# Learning a Cupin Surface One Substitution at a Time

The target is a Cupin 2 conserved barrel domain-containing protein from Bacteria.

Target sequence: MRIHNLFTDASGESHFRDIQVEWVEETPAGKLSTRLPATGIIFRHVPPTYDLDWHPAPRRQYIINLDAGVQITASDGESRVIGAGEVLLVEDTTGKGHLSRAVAGTLRHCIFVPLDEP

Starting minibinder: GKSEEQEMFELYAIAKELKEEYPGLPRDAYSKALNLAMEYWREKRRKGEEPDFEKIRNIQREELEEARRKQ

In silico complex, binder last:
């Protein structure tokens, strides 16, 4: 299971990398990661006109897209569509940040899972 | 008061307005202005205090005005 990870390097440039989920428990019912700490869960209804100019992440958080994709562009120029059923970990809380744009004018339901305390 | 998410989107909306008011600056100027405003906002959230959105705007405006003078 791949997680997209958006992070800032020491120069303030943002980049994508892939994080592989480590399965630490295996049962007949499936595989589990460790229990990961989080500070909350936010459900979102995102309009098809969603288009944010360059911005850093407000905090470290998971973004889980349920039914549509979002196009995210890192400051290094790499762009990804984070599709339906995919997970993005945003960690570019400083620096140049990223662009976010709704894919093909689609409405999207997603979940934010903040990791950091206020 | 406002939720943290509402504050975040309002902060981004202010950044967009100011980019329209101060066009044609280097990308680093907009990035610096926005990062400084977000630092102030995060500090207020950490302390459990209400952020002053006039200050969020002024932090960004001052940086963009300085950048315009340097062009």
């Amino acid at each position: 299971m791949r997680i997209h990870n958006l992070f800032t390097d020491a120069s303030g440039e943002s980049h994508f990398r892939d994080i592989q989920v480590e399965w630490v428990e295996e049962t007949p019912a499936g595989k589990l990661s460790t229990r990961l700490p989080a500070t909350g869960i936010i459900f979102r209804h995102v309009p098809p006109t969603y288009d944010l100019d360059w911005h850093p992440a407000p905090r470290r958080q998971y973004i889980i897209n349920l039914d549509a994709g979002v196009q995210i562009t890192a400051s290094d120029g790499e762009s990804r569509v984070i599709g339906a059923g995919e997970v993005l970990l945003v960690e570019d809380t400083t620096g140049k940040g990223h662009l976010s744009r709704a894919v093909a004018g689609t409405l999207r339901h997603c979940i934010f899972v903040p990791l950091d305390e206020p | 008061g406002k939720s943290e998410e509402q504050e975040m989107f309002e902060l981004y909306a202010i950044a967009k307005e100011l980019k329209e008011e101060y066009p044609g600056l280097p990308r680093d100027a907009y990035s610096k202005a926005l990062n400084l405003a977000m630092e102030y906002w995060r500090e207020k959230r950490r302390k459990g205090e209400e952020p002053d959105f006039e200050k969020i705007r002024n932090i960004q405006r001052e940086e963009l005005e300085e950048a315009r003078r340097k062009q």

Every structure and every verdict below came out of a computer; nobody has tested any of these designs at the bench, so read "better" and "worse" as forecasts.

## Trial 1: E4D and R27L

The first trial made two substitutions in the binder: E4D on helix 1 and R27L at the start of helix 2. Together they were predicted to leave binding about where it was, so the starting design stayed the current lead. E4 had formed a salt bridge with the target's R59, and D4 only grazed R59 and P118. Aspartate keeps the negative charge on a shorter side chain, which may be why the pairing was lost. L27 still packed against the target's W54, as R27 had.

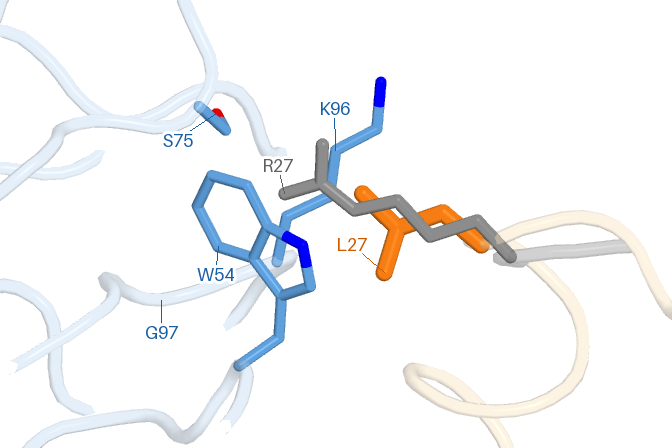
Close-up of R27L near the target's W54 and K96, with the old side chain in gray, the new one in orange and the target's residues in blue. The close-ups each come from a single predicted structure, whose polar contacts are dashed; only those that persist from model to model count as bonds in the text.

## Trial 2: E4I, Y12R and K19R

Next came three substitutions along helix 1: E4I, Y12R and K19R. Predicted affinity fell sharply, and the lead did not change. In the lead, E4 paired with the target's R59 and K19 with its D53, while Y12 packed on L52 and H55 and hydrogen-bonded to the backbone of P56. The variant had no reliable docked arrangement, so there are no new contacts to compare. Losing the aromatic ring of Y12 is a plausible contributor, since arginine is charged and not aromatic, but the trial can't separate the three changes.

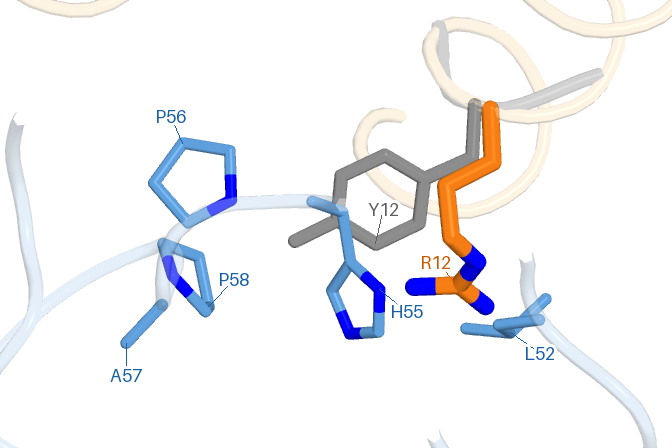
Close-up of Y12R, laid onto the earlier design's pose, near the target's L52, H55 and P56.

## Trial 3: R42Q

This trial changed one residue, R42 in helix 2, to glutamine. It was predicted to bind worse, and R42 was kept. The arginine had hydrogen-bonded to the backbone of three target residues, A57, P58 and T93, and had packed on T93 as well. Q42 kept only the bond to P58. Glutamine is polar but shorter, which probably limits how much of this surface it can serve at once. R46, further along the helix, also lost its packing on the target's P118.

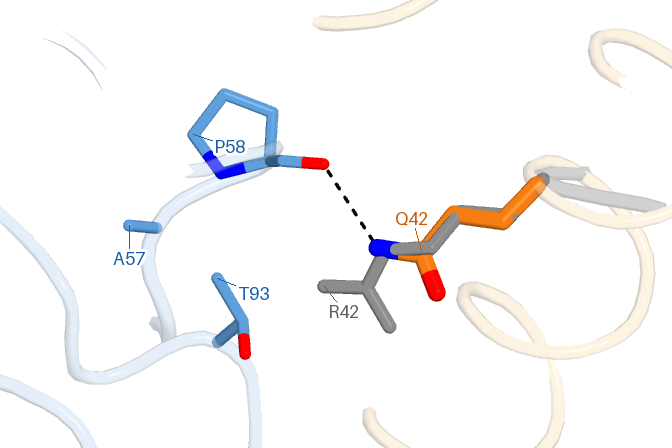
Close-up of R42Q near the target's A57, P58 and T93.

## Trial 4: M38K

Also in helix 2, M38 was replaced by lysine. The substitution was predicted to impair binding, so the lead stood. At first sight the new contacts look generous: K38 still packed on the target's P56 and P58, and it gained hydrogen bonds to the backbone of A57 and T93. But R42 lost its own bonds to those same two residues, along with its packing on T93. The likeliest reading is that two positively charged side chains were now competing for one small polar patch, with no net gain.

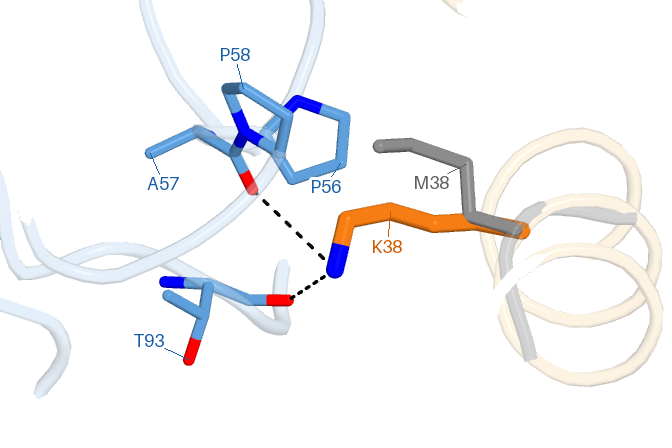
Close-up of M38K near the target's P56, A57, P58 and T93.

## Trial 5: R27Q

Position 27 came up again, this time as R27Q alone. It was predicted to improve binding, and the design carrying Q27 became the current lead. The contacts don't say why: arginine and glutamine both packed on the target's W54, and nothing else at the interface was seen to shift. What the trial does show is that a positive charge isn't needed here. An uncharged polar side chain did the same visible job.

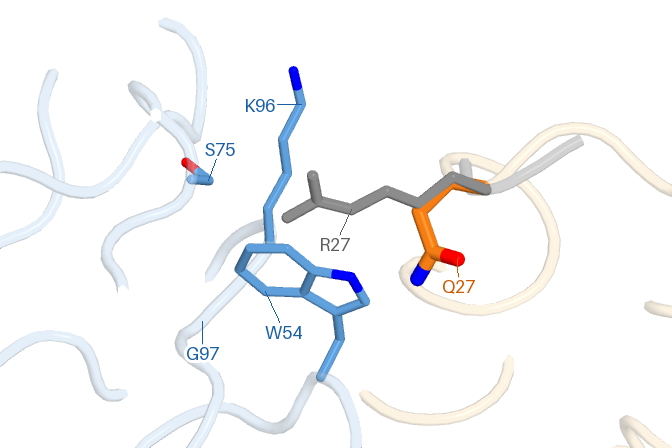
Close-up of R27Q near the target's W54 and K96.

## Trial 6: L34S and R42W

Two helix 2 residues changed together, L34S and R42W. Binding was predicted to be far worse, and neither substitution was kept. L34 had packed on the target's H55 and P56, while R42 had held its hydrogen bonds to the backbone of A57, P58 and T93. With both replaced, the model offered no trustworthy placement of the binder. Serine is small and polar where leucine was greasy, and tryptophan is bulky and uncharged where arginine was charged, so either swap could have done harm. The trial does not say which mattered more.

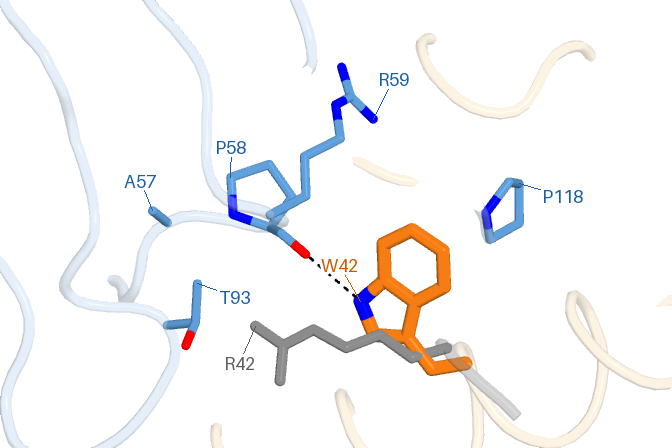
Close-up of R42W near the target's A57, P58, T93 and P118.

## Trial 7: K19R and R45Y

The substitutions here were K19R, late in helix 1, and R45Y, late in helix 2. Predicted affinity fell, and the lead was unchanged. Yet neither position lost a contact. R19 kept the salt bridge to the target's D53 and packed on it too, and Y45 gained a hydrogen bond to E117 and packing on E117 and P118, where R45 had made only slight contact with P118. The contacts therefore leave the drop unexplained, a useful reminder that more contacts need not mean a better predicted binder.

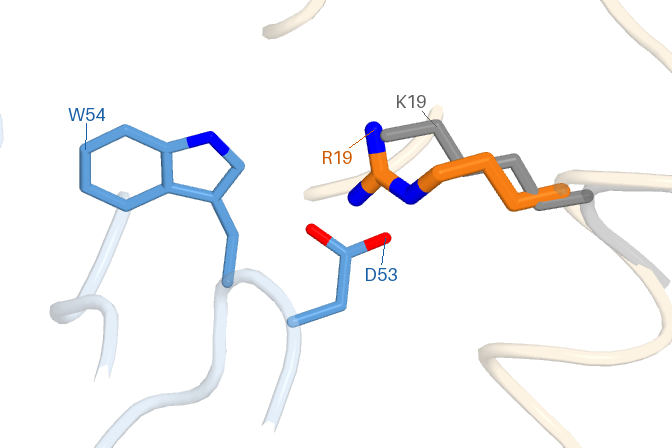
Close-up of K19R near the target's D53 and W54.

## Trial 8: W41I and R46W

In helix 2, W41 became isoleucine and R46 became tryptophan. The pair was predicted to bind worse, and both original residues stayed. W41 had packed on the target's P58, and I41 made no steady contact with the target. W46 made none either, though R46 had offered little more than a light touch on P118. The lost packing at 41 is the clearest visible change, and it fits isoleucine being smaller and lacking an aromatic ring. Even so, the two substitutions were only tested together.

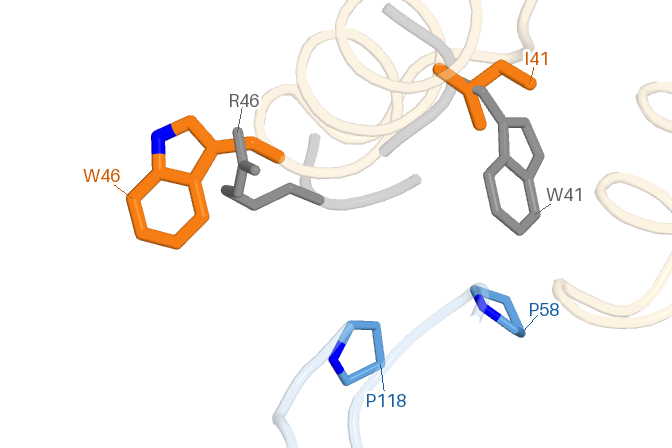
Close-up of W41I and R46W near the target's P58 and P118.

## Trial 9: R42N

R42 was tested by itself once more, now as asparagine. Predicted affinity dropped, and the arginine remained in the lead. N42 lost all three hydrogen bonds to the target's backbone, at A57, P58 and T93, as well as the packing on T93, and was left just brushing P58. Asparagine is polar, but it is shorter still than glutamine, so reach again looks like the likely limit.

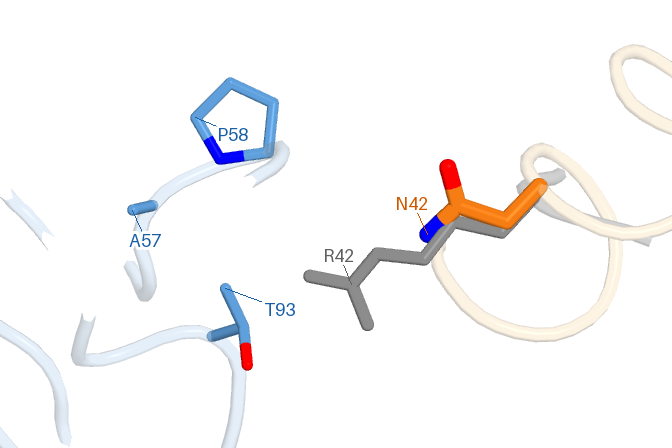
Close-up of R42N near the target's A57, P58 and T93.

## Trial 10: F9M

On helix 1, F9 was swapped for methionine. The prediction hardly moved, so the current lead was retained. F9 had packed on the target's R44; M9 gave that up and came only marginally close to L52. Going by contacts alone, a loss might have been expected, and none was predicted. The packing on R44 seems to have carried little weight in this design.

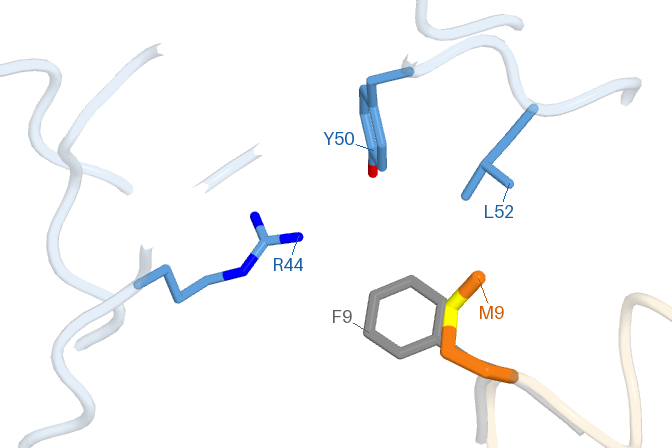
Close-up of F9M near the target's R44, Y50 and L52.

## Trial 11: L11T and F53M

This trial paired L11T in helix 1 with F53M in helix 3. The result was predicted to bind better, and both substitutions were carried into a new current lead. Neither position touched the target steadily before or after. Elsewhere, F9 picked up packing on the target's L52 while M38 lost its packing on P56, a mixed trade that doesn't account for the gain. Any benefit may be indirect, through the binder's own fold, but the contacts can't confirm that or divide the credit.

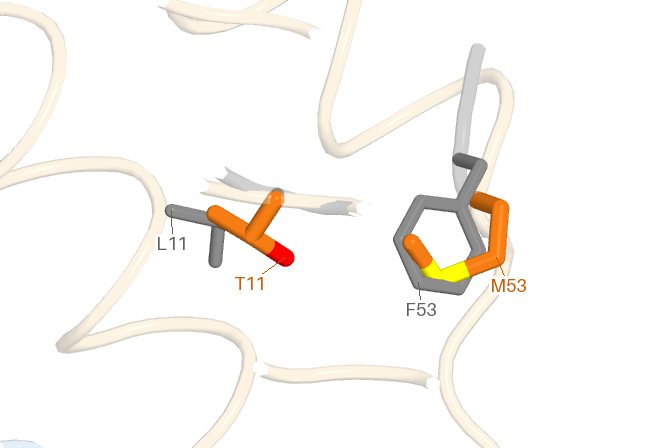
Close-up of L11T and F53M, with no target residue near enough to be drawn.

## Trial 12: E4I, Y22L and E39D

Three substitutions arrived together: E4I in helix 1, Y22L in the loop after it, and E39D in helix 2. The combination was predicted to improve binding, and all three joined the current lead. Only position 4 meets the target. There, the salt bridge with R59 gave way to I4 packing on P118, a greasy side chain against a proline. E5 next door also paired with R59, which may have made E4's charge easier to spare. Positions 22 and 39 had no steady target contact either way, so their share of the gain is unknown.

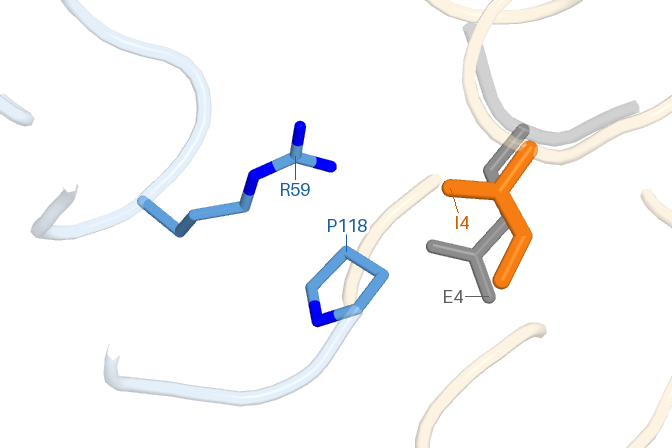
Close-up of E4I near the target's R59 and P118.

## Trial 13: F9L, Y12W and R45Q

The new lead was then given F9L and Y12W in helix 1 and R45Q in helix 2. Predicted affinity fell steeply, and none of the three was kept. L9 lost F9's packing on the target's R44 and F112. W12 still packed on L52 and H55 and added P58, but the hydrogen bond to the backbone of P56 was gone. Q45 barely met P118, and I4, W41 and R42 all let go of that same proline. Damage this widespread can't be pinned on one substitution, though tryptophan evidently did not replace everything tyrosine had done.

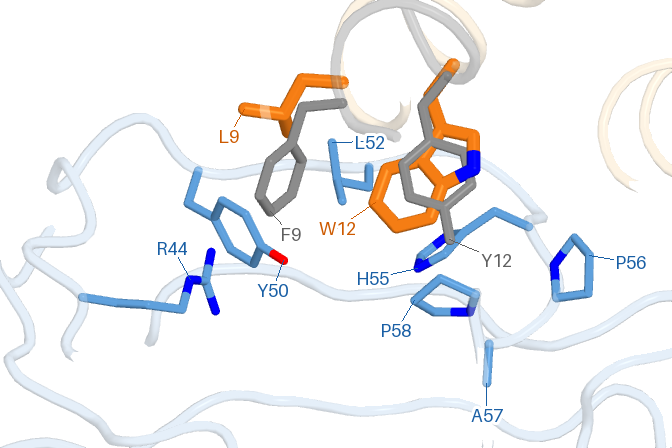
Close-up of Y12W and F9L near the target's R44, L52, H55, P56 and P58.

## Trial 14: E5F and R42M

E5F in helix 1 was combined with R42M in helix 2. The pair was predicted to bind far worse, and the lead was untouched. E5 had packed on the target's I42 and formed a salt bridge with R59; R42 had kept its three backbone hydrogen bonds and packed on P118. No dependable pose emerged for the variant. Both replacements are uncharged and hydrophobic, so neither could restore the polar contacts, a reasonable though unproven explanation.

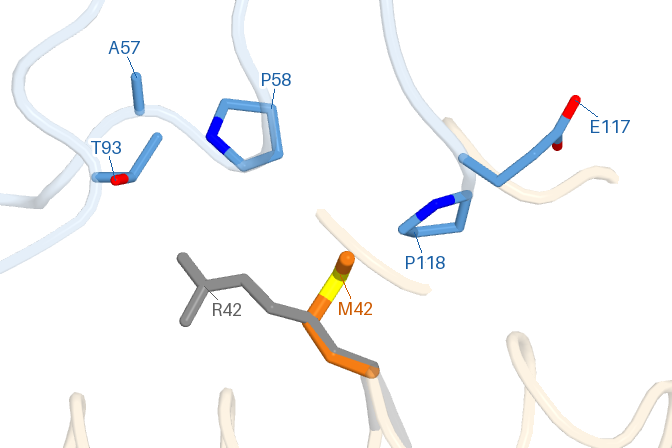
Close-up of R42M, laid onto the earlier design's pose, near the target's A57, P58, T93 and P118.

## Trial 15: E5Q, F9L and R42E

Here E5Q and F9L in helix 1 joined R42E in helix 2. Binding was predicted to be severely impaired, and the lead held. Once more the model could not place the binder with confidence. E5Q removes the charge that paired with the target's R59, and R42E reverses the charge at a position where arginine had bonded to A57, P58 and T93. Either could plausibly hurt, and the trial leaves them tangled with F9L.

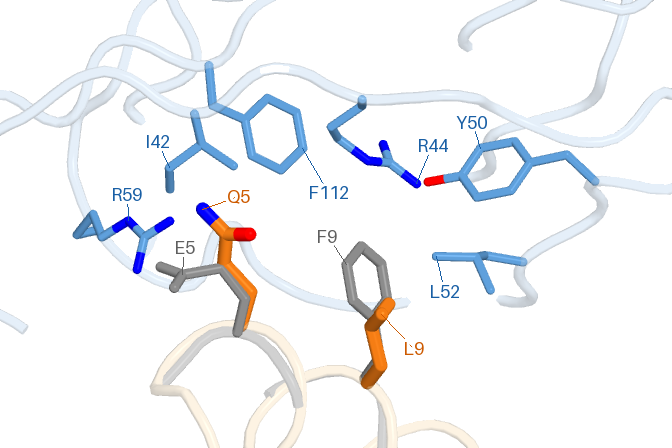
Close-up of E5Q and F9L, laid onto the earlier design's pose, near the target's I42, R44, R59 and F112.

## Trial 16: Q27M and N35V

Both substitutions sat in helix 2: Q27M and N35V. Together they were predicted to bind worse, so Q27 and N35 stayed. M27 packed on the target's W54 and K96 just as Q27 had. N35, however, had hydrogen-bonded to the backbone of G95, and V35 packed on T94 instead. Valine's side chain cannot form hydrogen bonds, which makes that loss the likelier cause. F9 also came away from R44, while R42 gained packing on T93.

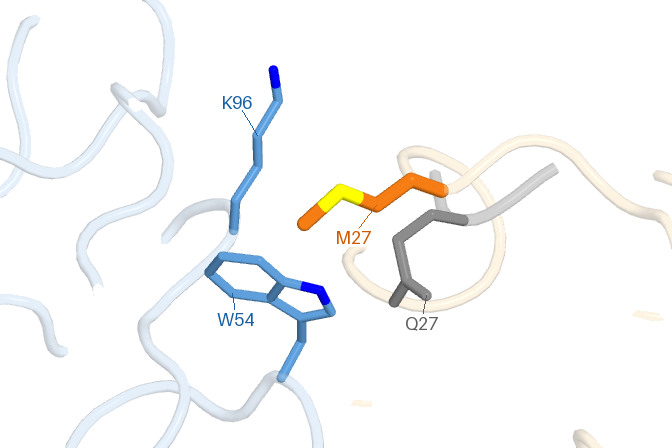
Close-up of Q27M near the target's W54 and K96.

## Trial 17: L34T and R42F

The last trial put L34T and R42F together in helix 2. Predicted affinity collapsed, and both residues were left as they were. L34 had packed on the target's H55 and P56, and R42 had made its usual backbone hydrogen bonds. The variant again lacked a believable pose. Phenylalanine cannot make those bonds through its side chain, and threonine is smaller and more polar than leucine, so both changes are suspects.

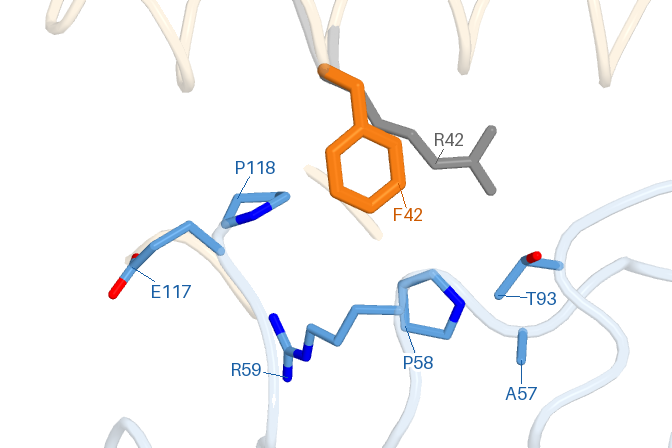
Close-up of R42F, laid onto the earlier design's pose, near the target's A57, P58, T93 and P118.

## The final design

The lead set in trial 12 was never displaced. It carries E4I, L11T, Y22L, R27Q, E39D and F53M, and is predicted to bind far better than the starting design.

Final sequence: GKSIEQEMFETYAIAKELKEELPGLPQDAYSKALNLAMDYWREKRRKGEEPDMEKIRNIQREELEEARRKQ

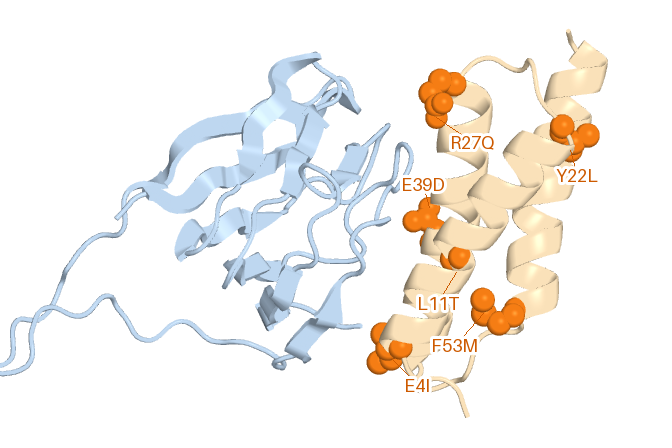
The whole final complex, with the target in pale blue, the binder in pale orange and the side chains that differ from the start as orange spheres.

## What this target wants from a binder

The predictions favor keeping arginine at position 42 above all. Its hydrogen bonds to the backbone of the target's A57, P58 and T93 were not matched by any replacement: glutamine and asparagine were each worse alone, and tryptophan, methionine, glutamate and phenylalanine all appeared in much worse combinations. Position 38 favors an uncharged, hydrophobic side chain such as methionine, because a lysine there drew on the same patch as R42.

Other preferences rest on combined trials, so hold them more loosely. Tyrosine at 12, leucine at 34 and tryptophan at 41 suit the stretch from L52 to P58, where rings and greasy side chains can pack. Asparagine at 35 suits the backbone of G95, and glutamate at 5 suits R59. Lysine at 19 pairs with D53, and arginine there kept the pairing without any predicted benefit.

The edges are more forgiving. Position 4 can apparently trade its charge for a hydrophobic contact with P118, position 27 did well with uncharged glutamine, and position 9 tolerated methionine, although leucine there appeared only in poor combinations. Avoid spending R42's bonds to gain contacts elsewhere, and don't judge a design by its number of contacts: some predicted gains came with substitutions that never touched the target.